Substitutions in a nanobody directed at a bacterial thioredoxin family protein

The target is a bacterial protein of the thioredoxin family. The site addressed here spans several helices, their adjoining loops and the amino terminus, and the nanobody meets it with both framework and CDR residues. All effects on binding are inferred from computed models of the complex, so neither structures nor outcomes are measurements.

Target sequence: MSDVLWQPDYEAAVKEASTSNRPILLELYMDGCGHCARLHKETLVDEKVVAAVNAGFVPVRHEGRGRMDLVKKFDVKGAPTTLILSPQGQEKHRFVGFHDPGEYLRELGKIS

Starting nanobody: QVQLVESGGGLVQAGGSLRLSCTASGRTSNIRTMAWFRQAPGKEREFLATVKLESGSTYYMDSVKGRFTISRDKGKNTVYLQMDSLKPEDTAVYYCTAIAWGDYVEVYWGQGTQVTVSS

The predicted pose of the binder on its target:
Amino acid sequence: MSDVLWQPDYEAAVKEASTSNRPILLELYMDGCGHCARLHKETLVDEKVVAAVNAGFVPVRHEGRGRMDLVKKFDVKGAPTTLILSPQGQEKHRFVGFHDPGEYLRELGKIS
Amino acid sequence: QVQLVESGGGLVQAGGSLRLSCTASGRTSNIRTMAWFRQAPGKEREFLATVKLESGSTYYMDSVKGRFTISRDKGKNTVYLQMDSLKPEDTAVYYCTAIAWGDYVEVYWGQGTQVTVSS
């Protein structure tokens, strides 16, 4: 399975979400964070997770220190934080920390 | 369970066209998105295009944008992929995917249909 197709930045993700009418999946992570590394290595490579994210969402991720404006905007207090935003950028759901593929897909289902 | 039945694959010369179709049957009430993926020889399976069944809204990989068109038959859980200006690089097994929203997100795959583009 090829990778999640991360948008280049949050602003590009907002533009694409408006066009394709898909929710935004925003991950705010930290370099050196063990749970972040585990999420990327174990969960975000899972065939079902990748398919669901690429087909159903506009995925974007940022290292939080490089985007403190987003960290403040969404009041993010832990890493990794995964935010699900409407196509218009309104927060609908969030979850924090490592989630295995099954747990991740369950969290994604909470917005439907 | 959801079953996906694909059709329309085959052999075509470069520059030619093919139209793939896929129909979902079974427990289809929660399917909101259908998509196409492909797997070329020696490569990983990759996303191509997606469509929301209710609205018809679409999104495409840059590599196929302008050449491929995804569409759906509203209310019938059927998706199509019109492939124009085919290149030898488009040779792959093409997979239909259905994404269902329930207590968790479920992903269903078709068995795939072979597309071979000769030079």

Numbering is sequential along each chain, with no antibody scheme applied. Each mutant is made from, and compared with, the incumbent, the best design so far.

The first mutant alters CDR3, with aspartate in place of Trp101, threonine in place of Gly102 and tyrosine in place of Val105, and it ranks lower. Trp101 originally rests on the target's Phe57, and Val105 on its Leu105 and Leu108. The nanobody now docks differently, with Tyr105 near the target's Met30 and Val76 and Thr102 bonded to its Gly32, perhaps because the loop no longer suits the original hydrophobic patch.

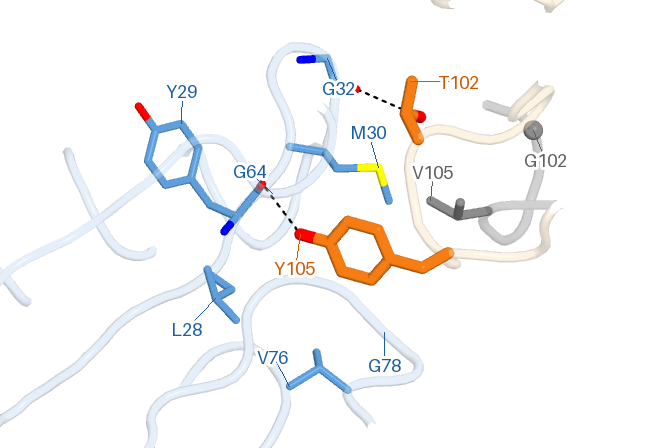
Tyr105 and Thr102 near target Met30, Gly32 and Val76, with the old binder laid onto the new pose; old side chains are gray, new ones orange and target residues blue. Here and below, any dashes link polar atoms that lie close in one sampled model; only those that persist from model to model count as bonds in the text.

With tryptophan in place of Thr50 and phenylalanine in place of Tyr59, both in CDR2, predicted affinity is far lower. Thr50 normally hydrogen-bonds to the backbone of the target's Ala55, while Tyr59 lies against its Glu16 and Arg22. No reliable docking emerges, possibly because the indole cannot fit.

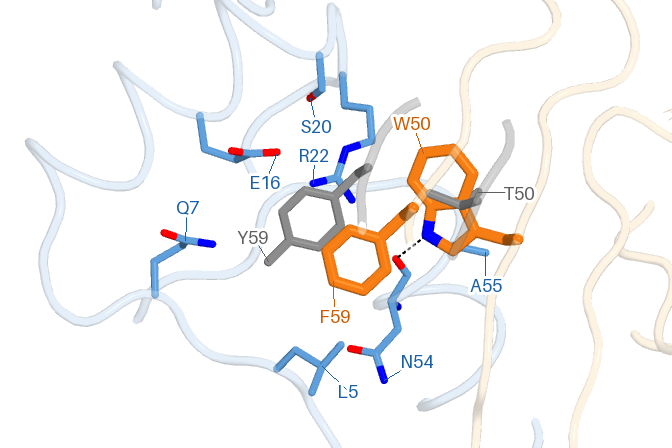
Trp50 and Phe59 with target Glu16, Arg22 and Ala55.

Arginine in place of Lys52 and alanine in place of Ser55, also in CDR2, are predicted to strengthen binding. Arg52 preserves the lysine's hydrogen bond to the backbone of the target's Asn21, and its broader side chain also meets Arg22. Position 55 stays peripheral, but Ser57 gains a bond to the target's Ser20 backbone and Thr50 reaches its Arg22. Both substitutions are carried forward.

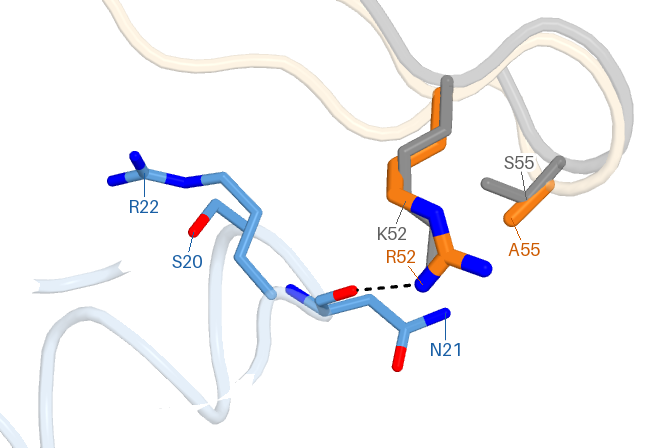
The nanobody's Arg52 and Ala55 with target Ser20, Asn21 and Arg22.

A mutant with valine in place of Trp101 and tyrosine in place of Val105 ranks far lower. Tyr105 retains the backbone pairing with the target's Leu105 and reaches its Phe57, but Val101 falls short of that ring. The tyrosine apparently cannot make up for the missing aromatic at 101, and may itself fit poorly.

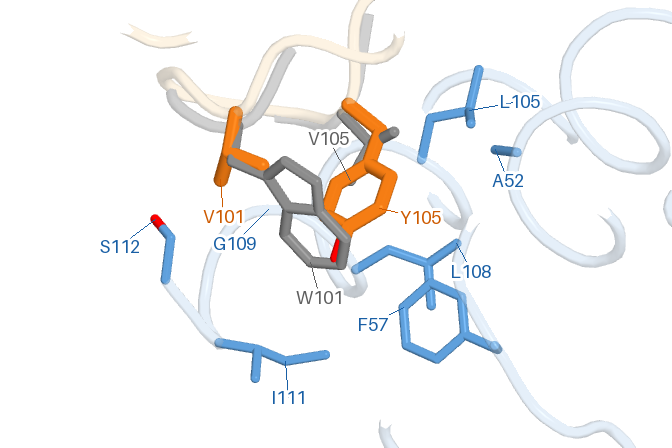
Tyr105 and Val101 with target Phe57, Leu105 and Leu108.

Lysine in place of Arg32 in CDR1, together with valine in place of Ser57, is predicted to weaken binding greatly. Position 32 only grazes the target either way. Val57 touches the target's Ser20 and Asn21 but has no hydroxyl to bond to the Ser20 backbone, the likelier cause.

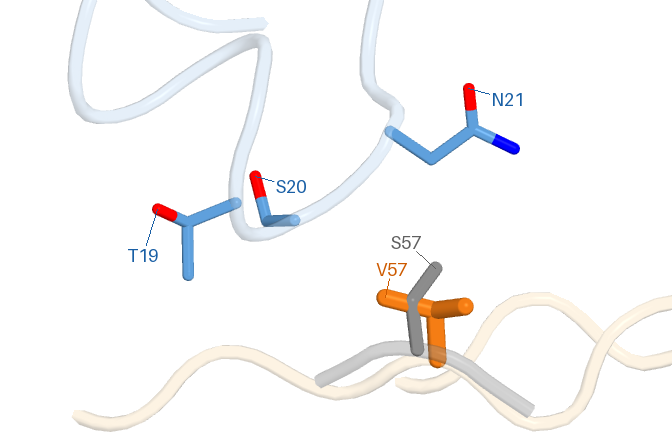
Val57 with target Ser20 and Asn21.

Predicted affinity is much lower with phenylalanine in place of Ala35 in CDR1 and serine in place of Arg52. No dependable pose remains. Ala35 lies just off the target's Ala55, where a ring may lack room, and serine is probably too short to reproduce the arginine's contacts.

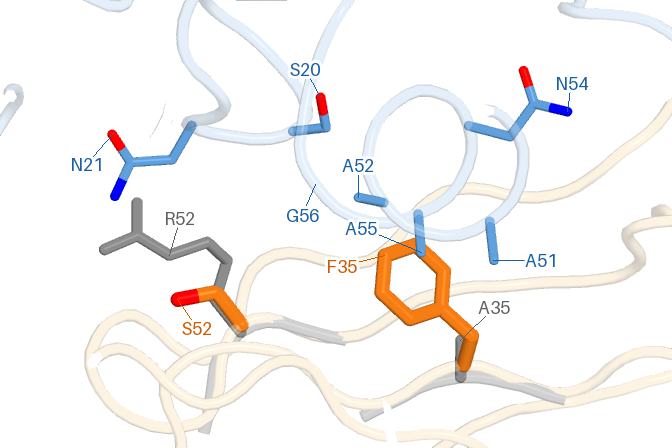
Ser52 and Phe35 laid onto the earlier pose, with target Asn21 and Ala55.

Tyrosine in place of Arg52 and alanine in place of Ser57 give a mutant that ranks far lower. Tyr52 still leans on the target's Arg22, but the hydrogen bonds to its Asn21 and Ser20 both vanish. Packing alone seems a poor replacement along this polar edge.

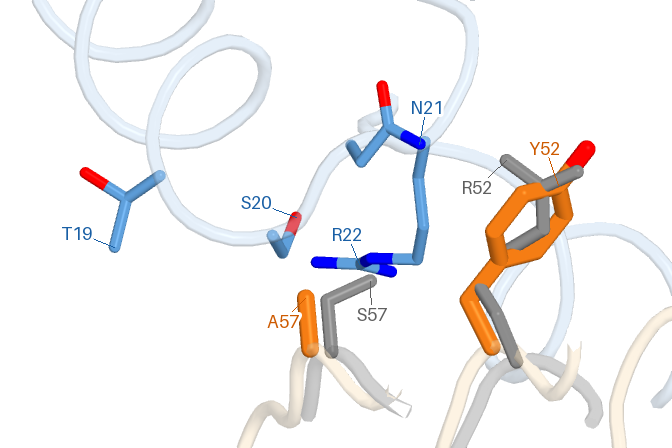
Tyr52 and Ala57 with target Ser20, Asn21 and Arg22.

Lysine in place of Tyr59, with serine in place of Asp103 in CDR3, is predicted to weaken binding. Lys59 bonds to the target backbone at Asn54 and Phe57 but leaves Glu16, while position 103 stays marginal. Thr50, Ser57 and Met61 each lose some packing, which may outweigh the new bonds.

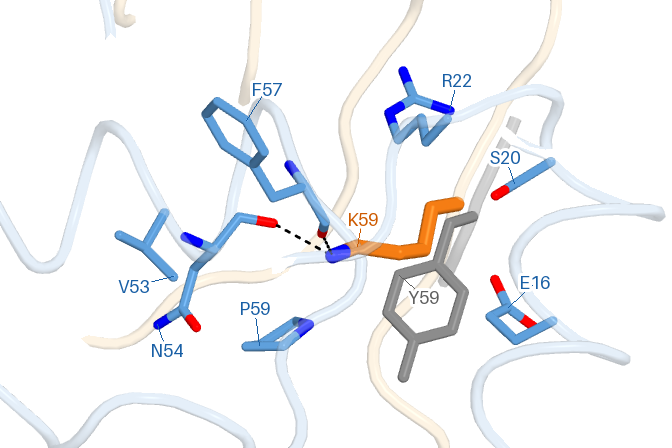
Lys59 with target Glu16, Arg22, Asn54 and Phe57.

With glutamine in place of Ala35 and tyrosine in place of Ile99 in CDR3, the mutant ranks much lower. Its placement is uncertain. Both original residues face the target's Ala55, and enlarging them plausibly holds the surfaces apart.

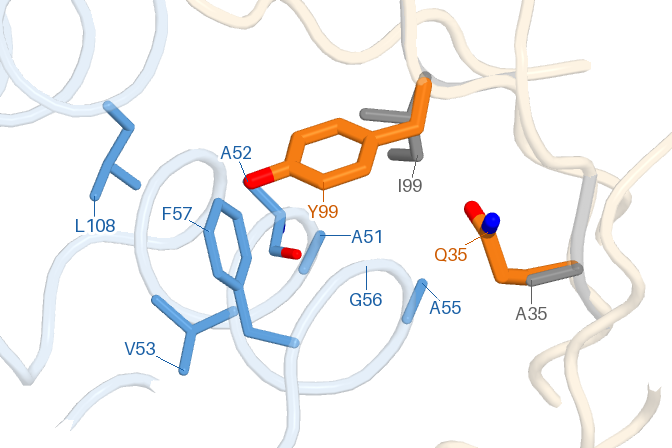
Tyr99 and Gln35 laid onto the earlier pose, with target Ala52 and Ala55.

Tyrosine in place of Ala35 and isoleucine in place of Val107 in CDR3 are predicted to weaken binding sharply. Val107 normally sits against the target's Lys48 and Ala52, but this mutant has no credible pose. Isoleucine adds just one carbon, so suspicion falls mainly on the ring at 35.

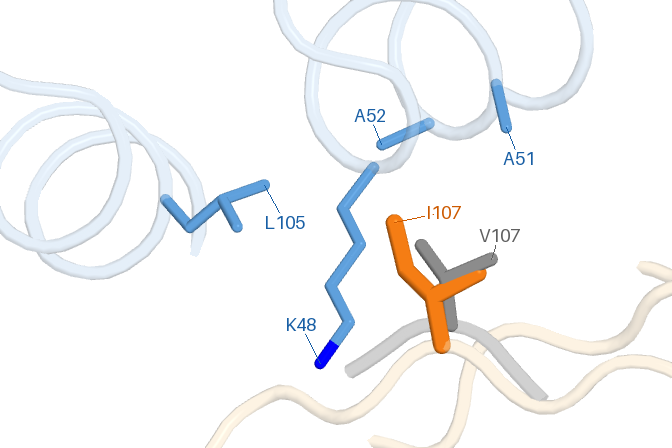
Ile107 laid onto the earlier pose, with target Lys48 and Ala52.

For proline in place of Asp103 and alanine in place of Tyr104, predicted affinity is higher. Ala104 touches the target's Arg106 as the tyrosine did, Pro103 remains at the margin, and Arg32 now meets the target's Ser112. These contacts explain little, although proline may stiffen CDR3. This mutant becomes the incumbent.

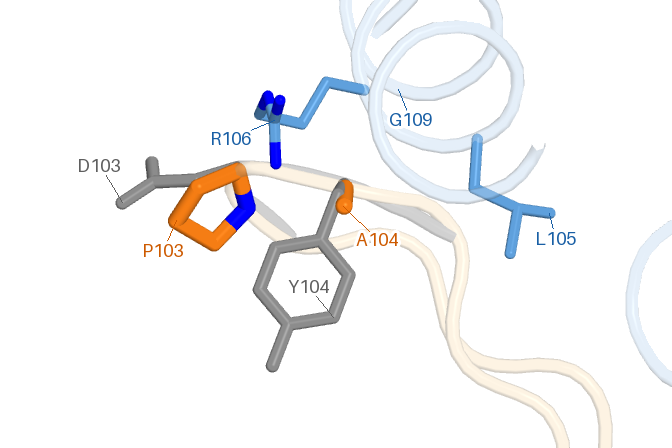
Ala104 and Pro103 with target Leu105, Arg106 and Gly109.

Tyrosine in place of Ala35, phenylalanine in place of Thr50 and tryptophan in place of Ile99 rank far lower together. All three positions surround the target's Ala55, and the lack of any convincing pose is consistent with crowding.

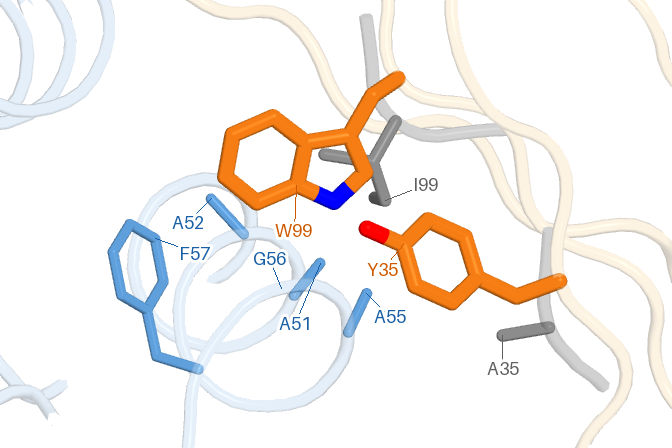
Trp99 and Tyr35 with target Ala52, Ala55 and Gly56.

Valine in place of Thr50 and alanine in place of Arg52 leave predicted affinity essentially unchanged. Val50, similar in shape to threonine, keeps the packing on the target's Arg22 and Ala55. Both positions lose their hydrogen bonds, but Thr33 picks up one to the target's Ala55 backbone, which may compensate. Neither original bond appears indispensable, and the incumbent stays.

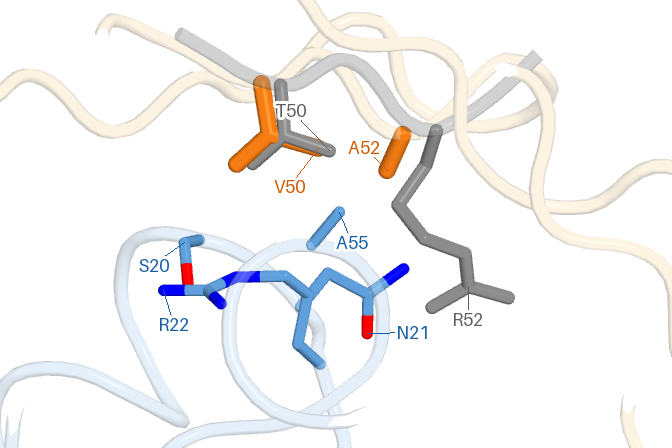
Val50 and Ala52 with target Asn21, Arg22 and Ala55.

A CDR3 carrying valine in place of Ile99, leucine in place of Trp101 and glutamate in place of Ala104 ranks lower. Glu104 forms a salt bridge with the target's Arg106, but Val99 withdraws from its Ala55 and Leu101 from its Phe57. The charge pair seemingly does not repay the lost hydrophobic contact.

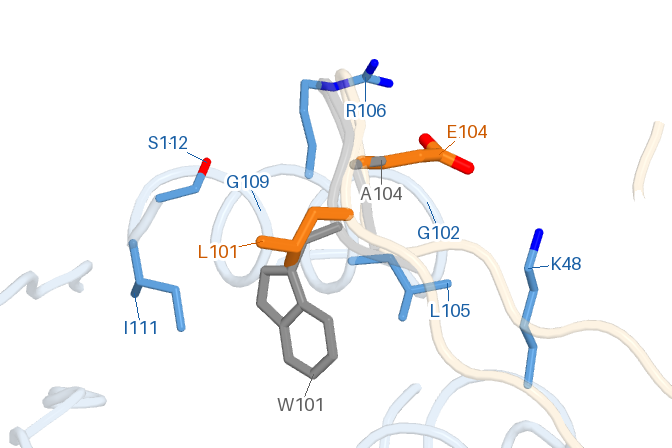
Glu104 and Leu101 with target Leu105, Arg106 and Ser112.

Predicted affinity is far lower with glutamate in place of Thr50 and alanine in place of Gly102. The complex cannot be modelled with confidence. A carboxylate may be ill suited to the close quarters beside the target's Ala55, or CDR3 may need glycine's flexibility.

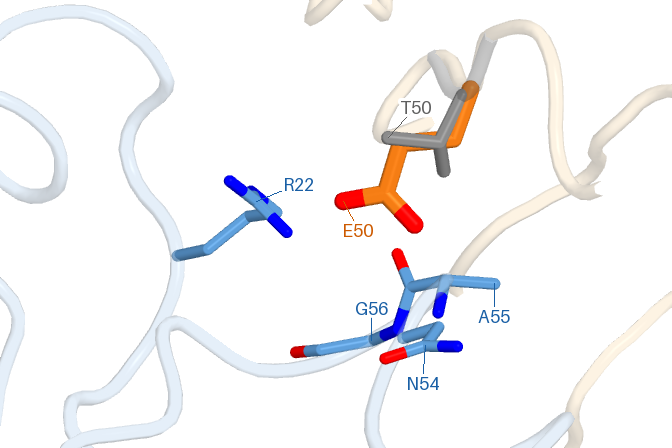
Glu50 laid onto the earlier pose, with target Arg22 and Ala55.

Lysine in place of Ala35, phenylalanine in place of Thr50 and histidine in place of Tyr59 are predicted to weaken binding severely. No trustworthy pose is found. Added bulk beside the target's Ala55 is again a plausible cause, leaving the histidine's effect unknown.

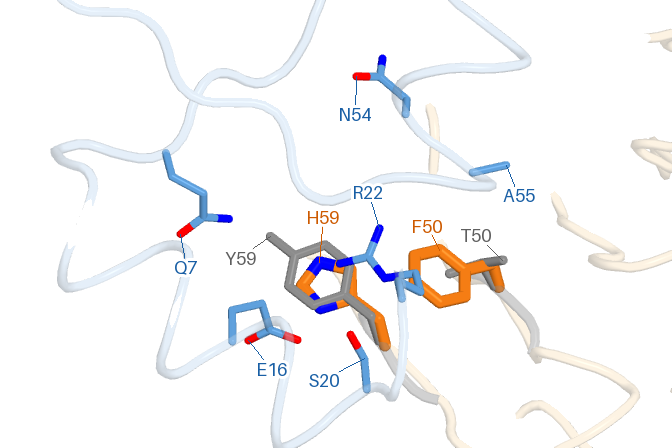
Phe50 and His59 with target Glu16, Arg22 and Ala55.

With asparagine in place of Thr33 in CDR1, serine in place of Thr58 in CDR2 and phenylalanine in place of Trp101, the mutant ranks higher. Asn33 hydrogen-bonds to the backbone of the target's Ala55, where threonine only packed. Phe101 keeps the target's Phe57 and adds its Ile111, suggesting a better fit for the smaller ring, while Ser58 stays peripheral. Ile99 also reaches the target's Ala52, and the Gly102 backbone bonds to its Ser112. All three substitutions are retained, their individual contributions unresolved.

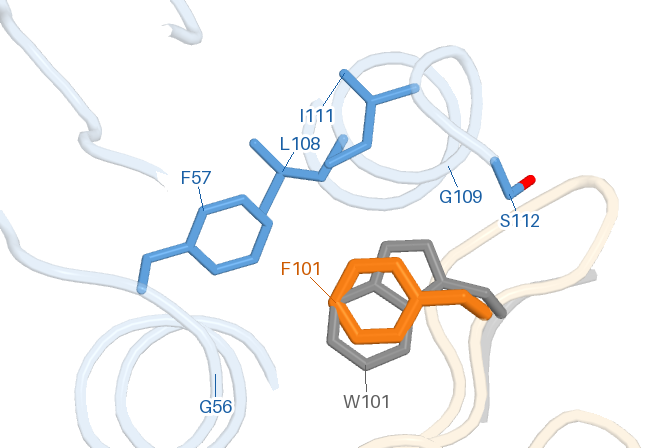
Phe101 with target Phe57, Leu108 and Ile111.

This mutant is the best overall, ranking far higher than the starting nanobody, with a confidently predicted interface.

Final nanobody: QVQLVESGGGLVQAGGSLRLSCTASGRTSNIRNMAWFRQAPGKEREFLATVRLEAGSSYYMDSVKGRFTISRDKGKNTVYLQMDSLKPEDTAVYYCTAIAFGPAVEVYWGQGTQVTVSS

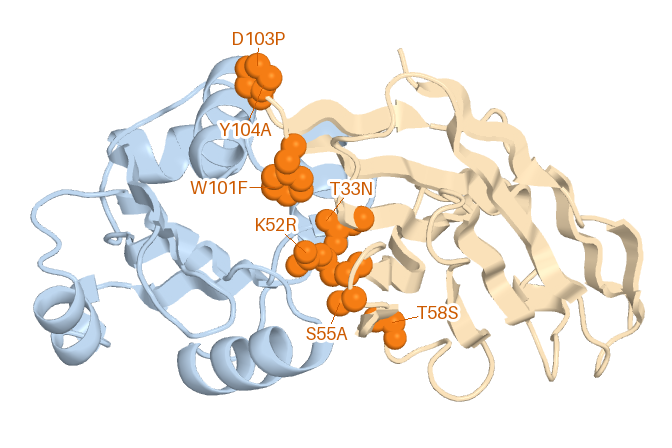
The final complex, with the target pale blue, the nanobody pale orange and side chains that differ from the start as orange spheres.

The predictions favor a close fit around the target's Ala55: alanine at nanobody position 35, threonine or valine at 50, isoleucine at 99 and a hydrogen-bond donor such as asparagine at 33. Along the target's Glu16 to Arg22, they favor serine at 57, tyrosine at 59 and arginine at 52, although alanine is tolerated there alongside Val50. In CDR3 they favor an aromatic at 101 against the target's Phe57 and valine at 105 against its Leu105 and Leu108, with proline and alanine suiting 103 and 104. Framework residues Phe37, Glu44, Arg45, Phe47, Met61 and Trp109 cover the target's amino terminus and nearby helix, but remain untested. Since every mutant combines substitutions, these preferences are inferences. The models argue most consistently against larger side chains at 35 and 50, loss of the hydroxyl at 57 and loss of the ring at 101.